Student: The target is a metallopeptidase domain-containing protein, with this sequence: MDFPRKLAESDALADVFELVKRAVDAVLGRNRGGLMLALADLGNSPQGFLGAFYPIASNVIVMNKVPLVRIRETNPELYRHYAFYVLLHEYLHALGFVDELACREQARRIAETLFGPEHLVTQVATDFSRFFPSLVFPDAAWQPQELSLEFVPGFDRGSASYFR

The starting binder is a nanobody: QVQLVESGGGLVQPGGSLRLSCAASGFTIRIYIMGWYRQAPGKQRELVARFLGGIFTNYADSVKGRFTISGDNAKNTVYLQMNSLKPEDTAVYYCNAERPRGAGSTRDENYWGQGTQVTVSS

Structure prediction before any mutation:
Amino acid sequence: MDFPRKLAESDALADVFELVKRAVDAVLGRNRGGLMLALADLGNSPQGFLGAFYPIASNVIVMNKVPLVRIRETNPELYRHYAFYVLLHEYLHALGFVDELACREQARRIAETLFGPEHLVTQVATDFSRFFPSLVFPDAAWQPQELSLEFVPGFDRGSASYFR
Amino acid sequence: QVQLVESGGGLVQPGGSLRLSCAASGFTIRIYIMGWYRQAPGKQRELVARFLGGIFTNYADSVKGRFTISGDNAKNTVYLQMNSLKPEDTAVYYCNAERPRGAGSTRDENYWGQGTQVTVSS
């Protein structure tokens, strides 16, 4: 499979995630289904950036919609690379890679193997803050007063019988 | 200046009820994993309940059906409703706040309260 070309052809988050699953299967021989994606305003804080997370022993990846909106507005050419890396990272958590440092290194290895060391996905996986400094170092903190979930339709299509 | 202050502990008879409160300041509880842990003398601290409002809730098996964790975002306060209390629930109960970790995060945030004593005895 030509992963760089397939990523460039991807559009919706659900399509990017299907490619993430293929990438992990190709490198690790690992997979799972039964996942949902929820978008939520998770705020931003001087204490650190949060792009997404995976609640342990759950079936939901929660993705912060604030960076997604900002990237589409300011750096749309990086949207697919951001989305691929963020979903890859959380999918590895969902497969049982719970240590953050180990998870980041595994994501970097998968990206390098399939995209090569110079591809933007690999560079994002290696030095995230270099490519998204305004997300990681915000001018002001933001914390939402209300948390609501927006579920992404058609996510994890191999599990279609559960959550379409 | 992050603080977690527990209250509501005390002495109660078996089968009784208590409601613990955890007032948070310096951050908004809505986007933190809030939890209750307990530690009896000579034992390790163990999870009782944790949640992120609207996303997930987890309970220890020993308290399922008896304890309920909840939050009041307007008061920035988390509660633990404890029903059908047993002598084995006797412990110091601690409030915990943890920022979720994931893609792109570079910092850990994990805060503890000072604890409140719960004693269940005849």

How does it sit on the target?

Tutor: All the structures and binding changes here are computational predictions, not observations. Numbering runs sequentially along each chain, without an antibody scheme. In the binder's CDR1 loop, T28, R30 and I31 lie along target residues Q143 to L147. In CDR2, L52, I55 and F56 meet a hydrophobic target patch that includes F53, P55 and L149. CDR3 reaches between the target's strands and helices, where binder A103 forms backbone hydrogen bonds with target G51 and A52.

Student: What's the verdict on R to Y at binder position 101?

Tutor: Unfavourable, with weaker predicted binding. Either side chain at this CDR3 position rests against target E100, but tyrosine lacks the positive charge that probably suits that glutamate. Binder A103 also loses its backbone bonds to target G51 and A52. The starting design remains the running best.

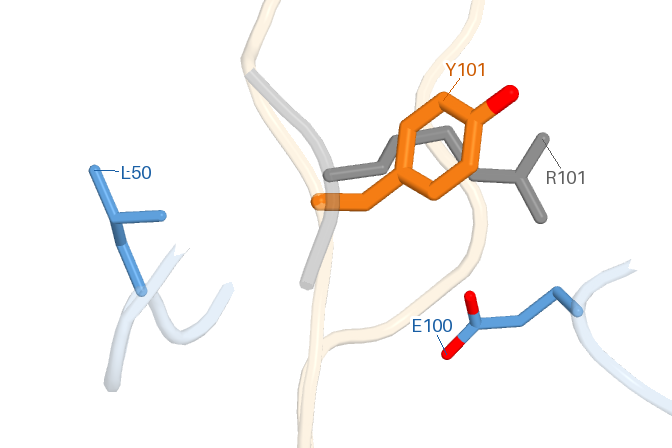
R to Y at position 101 near target L50 and E100, with the old side chain gray, the new one orange and target residues blue. Each close-up shows one of several predicted models, with close polar atoms joined by dashes; the description keeps to bonds found in a majority of the models.

Student: Would R to L at position 30 strengthen the binder's grip?

Tutor: Yes, it strengthens predicted binding, and this design becomes the running best. In CDR1, arginine hydrogen-bonds to the backbone of target Q145 and touches E146 and L147. Leucine keeps contact with Q145 and E146 but gives up the bond and L147, so the contacts don't explain the gain.

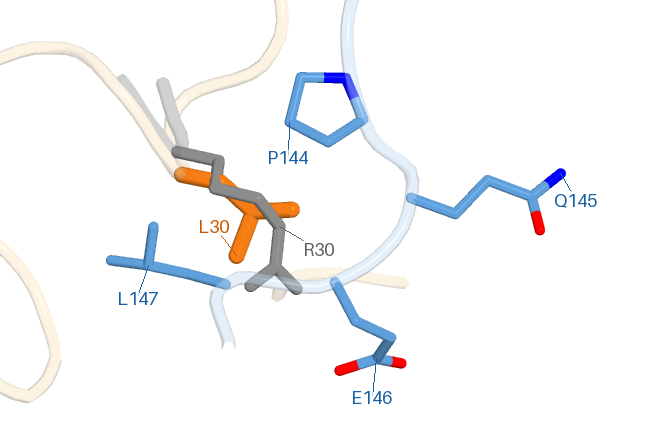
R to L at position 30, beside target P144 to L147.

Student: Does T to A at position 28, with R to K at position 99, disrupt association with the target?

Tutor: Yes, modelled association is disrupted. In CDR1, alanine still touches target Q143 but loses the backbone hydrogen bond to it. In CDR3, arginine bonds to the backbone of target L42 and leans on L50, whereas lysine finds no lasting partner. Positive charge alone seems insufficient there, though either mutation could cause the decline.

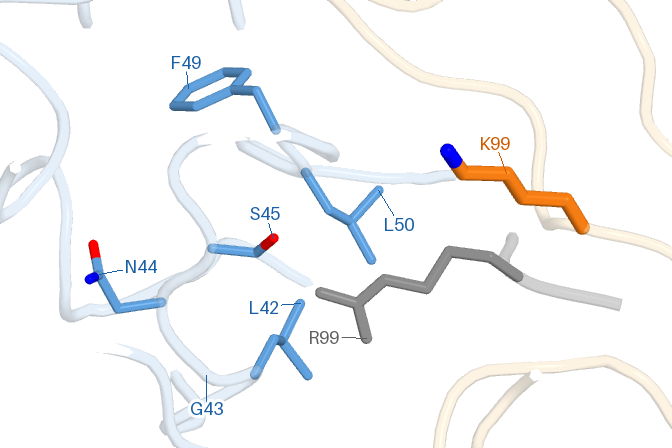
R to K at position 99, near target L42 and L50.

Student: With I to T at position 31 and P to I at position 100, what would you anticipate?

Tutor: A decline in predicted binding. Threonine keeps the CDR1 contacts with target L42 and P144 and adds a hydrogen bond to Q143. Isoleucine, like proline, meets target L50 and F53. However, neighbouring binder R99 lets go of target L42 and L50. Proline's rigidity may help position it, but the mutations aren't separated.

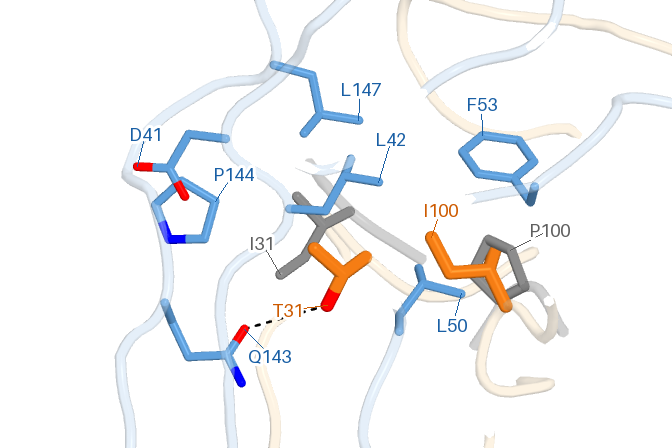
I to T at position 31 and P to I at position 100, near target L42, L50, F53 and Q143.

Student: Would T to P at position 106 be a gain or a loss?

Tutor: Neither one, as modelled. This CDR3 residue trades contact with target V136 for a glancing touch on F49. Binder A103 regains its bond to target A52, while binder E109 leaves target Q47. These changes may offset each other, and the running best keeps threonine.

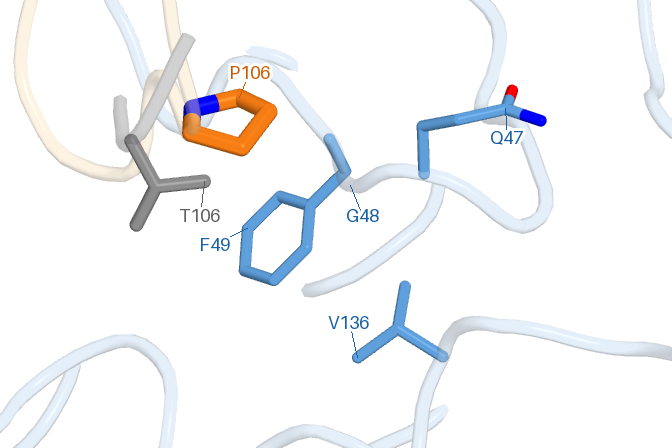
T to P at position 106, near target F49 and V136.

Student: What's the verdict on G to R at position 102?

Tutor: Very unfavourable, with much weaker predicted binding. This CDR3 glycine lightly brushes target L50, A52, H89, E90 and E100. With arginine, the binder cannot be placed reliably, so its contacts are unknown. A long, charged side chain may be hard to accommodate there.

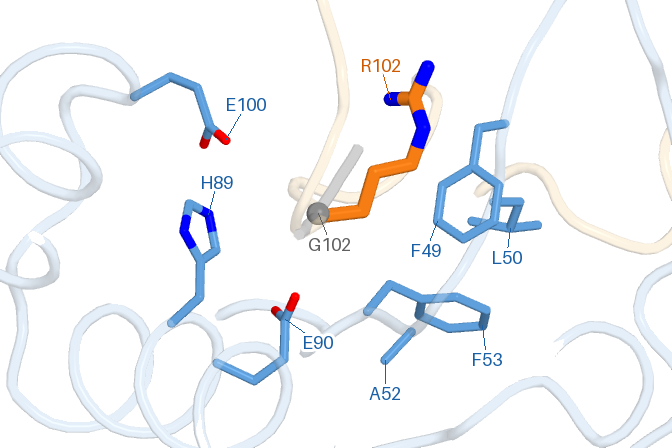
G to R at position 102, among target L50, A52, H89, E90 and E100.

Student: Would I to T at position 33, with R to P at position 107, strengthen the grip?

Tutor: Yes, predicted binding strengthens, and both mutations join L30 in the running best. Position 33 in CDR1 has no lasting target contact either way. In CDR3, proline gives up arginine's contact with target Q47 and only grazes target R104. The binder shifts, bringing its F56 onto target V60 and V62 and its R50 onto target I56, while its I31 and R99 lose contacts. Better hydrophobic packing may explain the gain, but neither mutation can take sole credit.

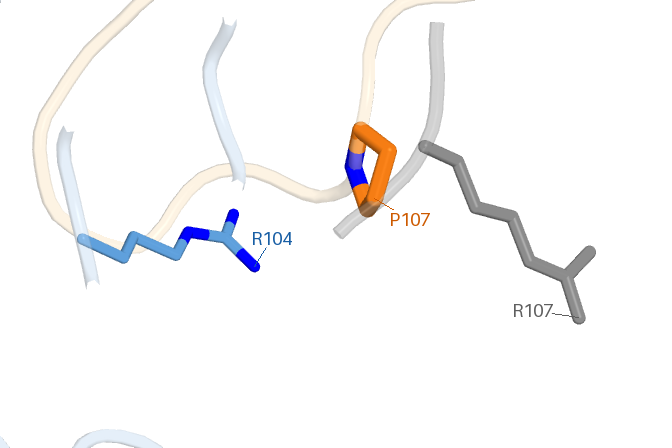
R to P at position 107 near target R104, with the old binder laid onto the new pose.

Student: Does G to T at position 102 disrupt association?

Tutor: No, predicted association is essentially unaffected, and glycine stays. Threonine rests on target L50 and hydrogen-bonds to the backbones of G51 and A52, but binder A103 loses its bonds to target G51 and E90. This side chain apparently fits by exchanging its neighbour's interactions for its own.

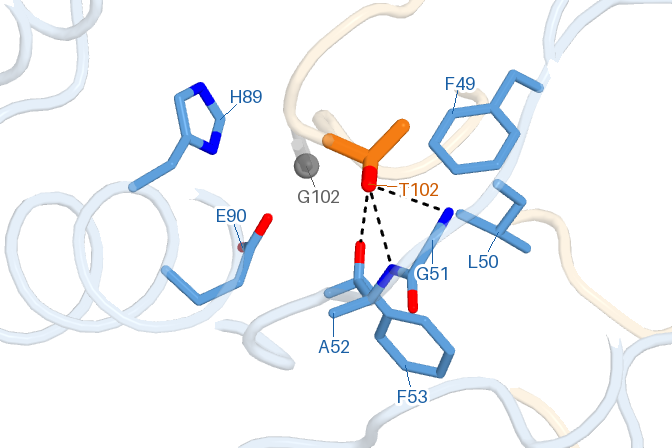
G to T at position 102, near target L50, G51 and A52.

Student: What outcome would you anticipate for G to I at position 104?

Tutor: A decline in computed binding. This CDR3 glycine skims target F49 and F128. Isoleucine makes fuller contact with F128, but binder A103 loses its backbone bond to target G51. Perhaps the branched side chain hinders the loop shape needed for that pairing.

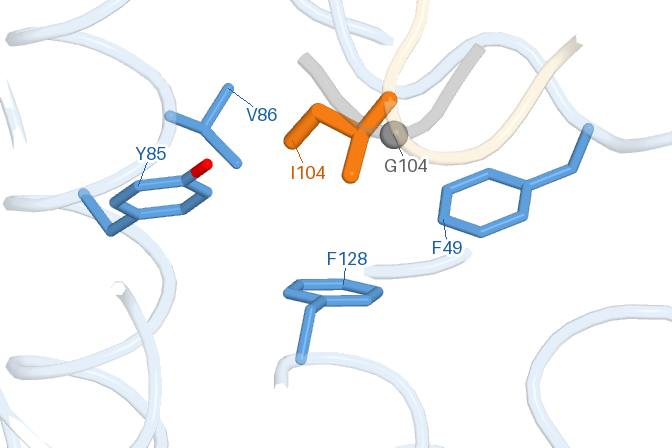
G to I at position 104, near target F49 and F128.

Student: Would R to H at position 50, with G to P at position 102, be a gain or a loss?

Tutor: A large predicted loss. In CDR2, histidine scarcely reaches target I56, on which arginine rests. Proline gains contact with target L50, yet the bond between binder A103 and target G51 disappears again. Proline's restricted backbone may suit this loop poorly, though histidine could contribute too.

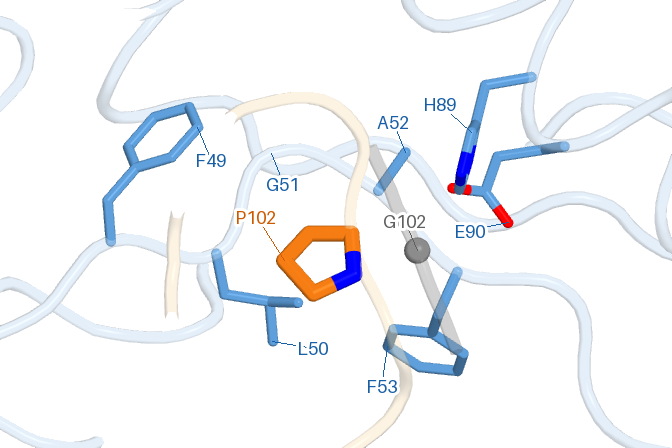
G to P at position 102, near target L50, G51 and A52.

Student: What's the verdict on I to F at position 31 with G to Y at position 102?

Tutor: Very unfavourable, with far weaker modelled binding. Phenylalanine turns faint contacts into packing against target L42 and L50, and adds Q143 and P144. Tyrosine bonds to the backbone of target F49 and touches L50, A52 and F53. Binder A103, however, loses its bond to target G51. The added bulk may distort the fit despite the extra contact, though neither ring can be blamed alone.

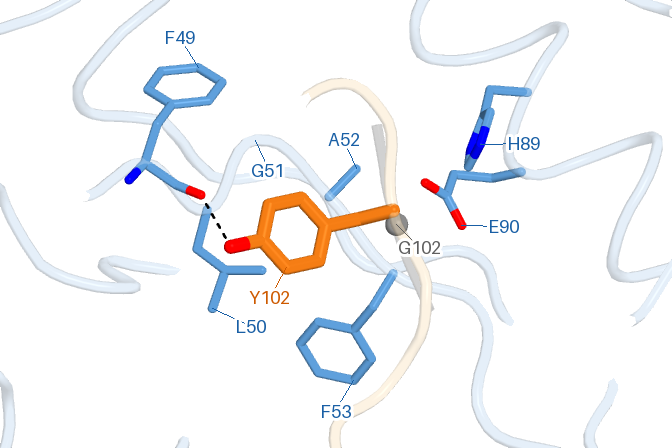
G to Y at position 102, beside target F49 to F53.

Student: Would L to S at position 30, with T to P at position 106, strengthen the grip?

Tutor: Yes, binding is expected to strengthen, and both enter the running best. Leucine lies along target P144 to L147, whereas serine hydrogen-bonds to the P144 backbone and still touches E146. Binder T28 and I31 gain contacts with target Q143. Proline settles against target F49 and L50, where threonine has no lasting contact. Its earlier neutral result comes from a different pose, so either mutation may be helping here.

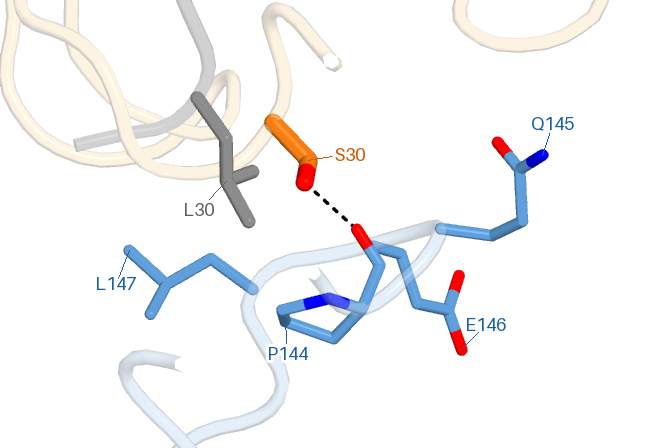
L to S at position 30, beside target P144 to L147.

Student: Does I to G at position 31, with S to G at position 105, disrupt association?

Tutor: Yes, predicted association is severely disrupted. Removing isoleucine erases its contacts with target L42, Q143 and P144, and binder T28 and Y32 lose hydrogen bonds to target Q143. In CDR3, position 105 keeps its backbone bond with target F49. That points toward CDR1 as the cause, although extra flexibility in CDR3 could also matter.

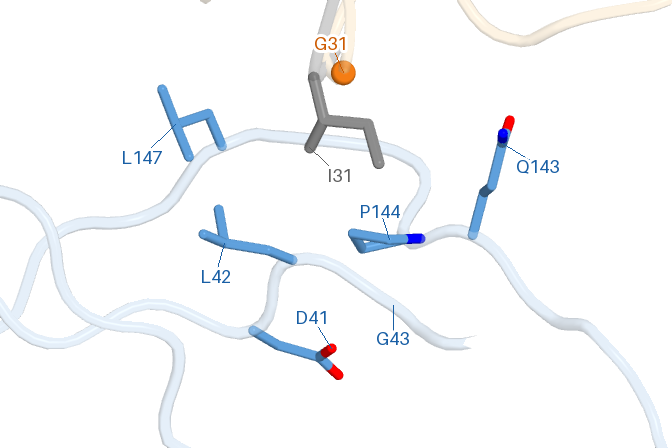
I to G at position 31, near target L42, Q143 and P144.

Student: What would you anticipate from E to D at position 109?

Tutor: A decline in predicted binding. Aspartate keeps the charge on a shorter side chain, and neither residue holds a target contact from this CDR3 position. Binder P106 does come away from target F49, which suggests an indirect effect on loop shape.

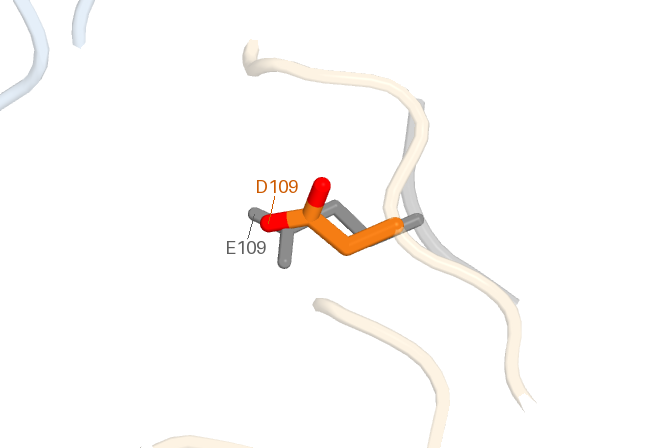
E to D at position 109, with no target residue close enough to be drawn.

Student: Would F to L at position 56, with S to K at position 105, be a gain or a loss?

Tutor: A large loss in modelled binding. The CDR2 phenylalanine covers target P55, S58, V60, V62, L147 and L149, while leucine merely brushes target I56. Lysine retains the backbone bond to target F49 and adds contact with F132, but binder P106 leaves target F49. Uncovering the hydrophobic patch is a plausible cause, though lysine may share the blame.

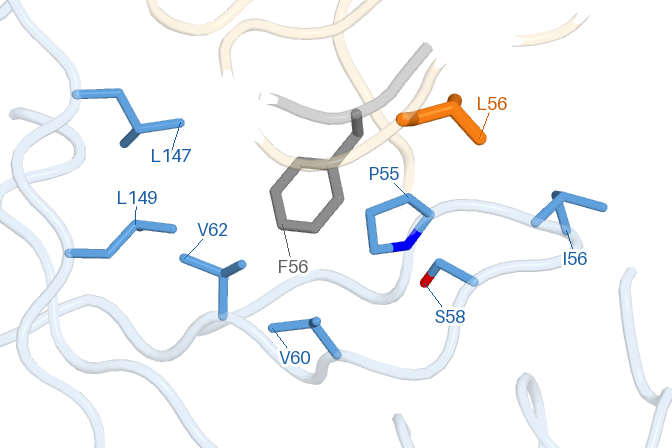
F to L at position 56, near target P55, V60, V62, L147 and L149.

Student: What's the verdict on S to L at position 30 with E to D at position 109?

Tutor: Unfavourable, with weaker computed binding. Leucine spreads along target P144 to L147 again, without serine's hydrogen bond, and binder T28 loses its hold on target Q143. Aspartate still has no target partner. Since it is unfavourable by itself, leucine's share is unclear.

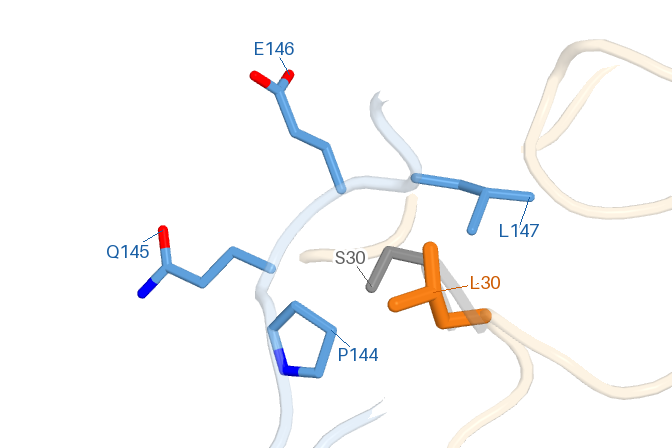
S to L at position 30, beside target P144 to L147.

Student: Would F to L at position 56, with D to R at position 108, strengthen the grip?

Tutor: No, it weakens the predicted grip. Leucine only skims target P55 and I56, losing the ring's broad coverage. Position 108 in CDR3 reverses its charge but makes no lasting contact either way. Both designs with this leucine do worse, suggesting that the patch prefers phenylalanine, although each carries another mutation.

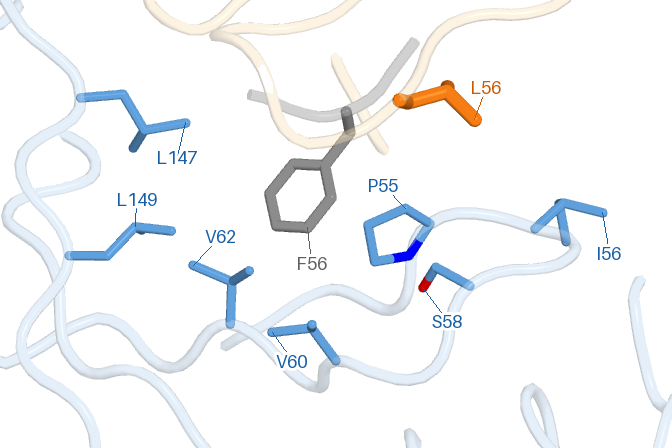
F to L at position 56, near target P55, I56, V60 and V62.

Student: Does G to N at position 102 disrupt association?

Tutor: Yes, modelled association is strongly disrupted. Glycine's backbone bonds to target E100 in the running best. Asparagine instead touches target L50 and bonds to the G51 backbone, while binder A103 loses its bond to target A52. Given threonine's neutral result in an earlier design, side-chain shape and the surrounding loop probably matter as well as size.

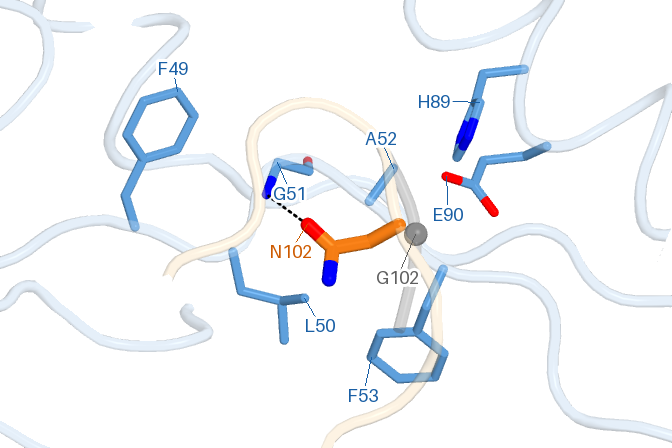
G to N at position 102, near target L50, G51 and A52.

Student: Which design comes out best overall?

Tutor: The one carrying R to S at position 30, I to T at position 33, T to P at position 106 and R to P at position 107. It is predicted to bind far better than the start, with a confidently modelled interface. Its sequence is: QVQLVESGGGLVQPGGSLRLSCAASGFTISIYTMGWYRQAPGKQRELVARFLGGIFTNYADSVKGRFTISGDNAKNTVYLQMNSLKPEDTAVYYCNAERPRGAGSPPDENYWGQGTQVTVSS

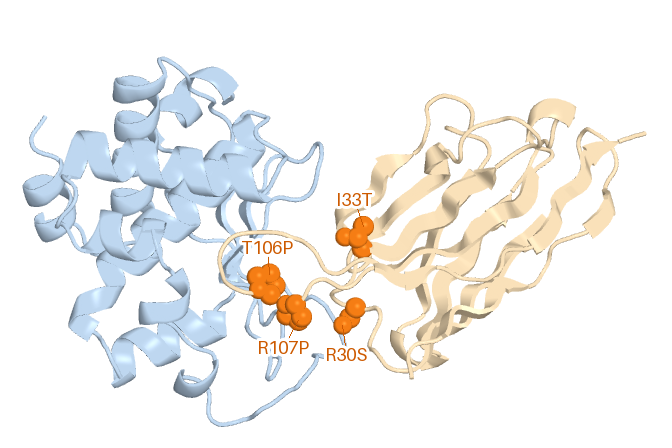
The whole final complex, with the target pale blue, the binder pale orange and side chains that differ from the start as orange spheres.

Student: So what does this target want from a binder?

Tutor: In CDR1, the predictions favour small hydrogen-bonding residues, T28 and S30, against target Q143 and P144, with the binder's hydrophobic I31 resting on target L42. In CDR2, they favour aromatic F56 over the target patch around V60, V62 and L149, supported by binder L52 and I55.

In CDR3, they favour R99 reaching the backbone of target L42, P100 against target F53, and positively charged R101 beside target E100. Glycines at binder positions 102 and 104 appear to help A103 pair with the backbone of target G51 and A52. Prolines at 106 and 107 lie against target F49, L50 and Q47, though each enters alongside another mutation.

The predictions argue against shrinking binder I31 or F56, shortening E109, or replacing those glycines, where only threonine at 102 breaks even. Above all, they discourage adding side-chain contact at the expense of CDR3's backbone pairing with the target.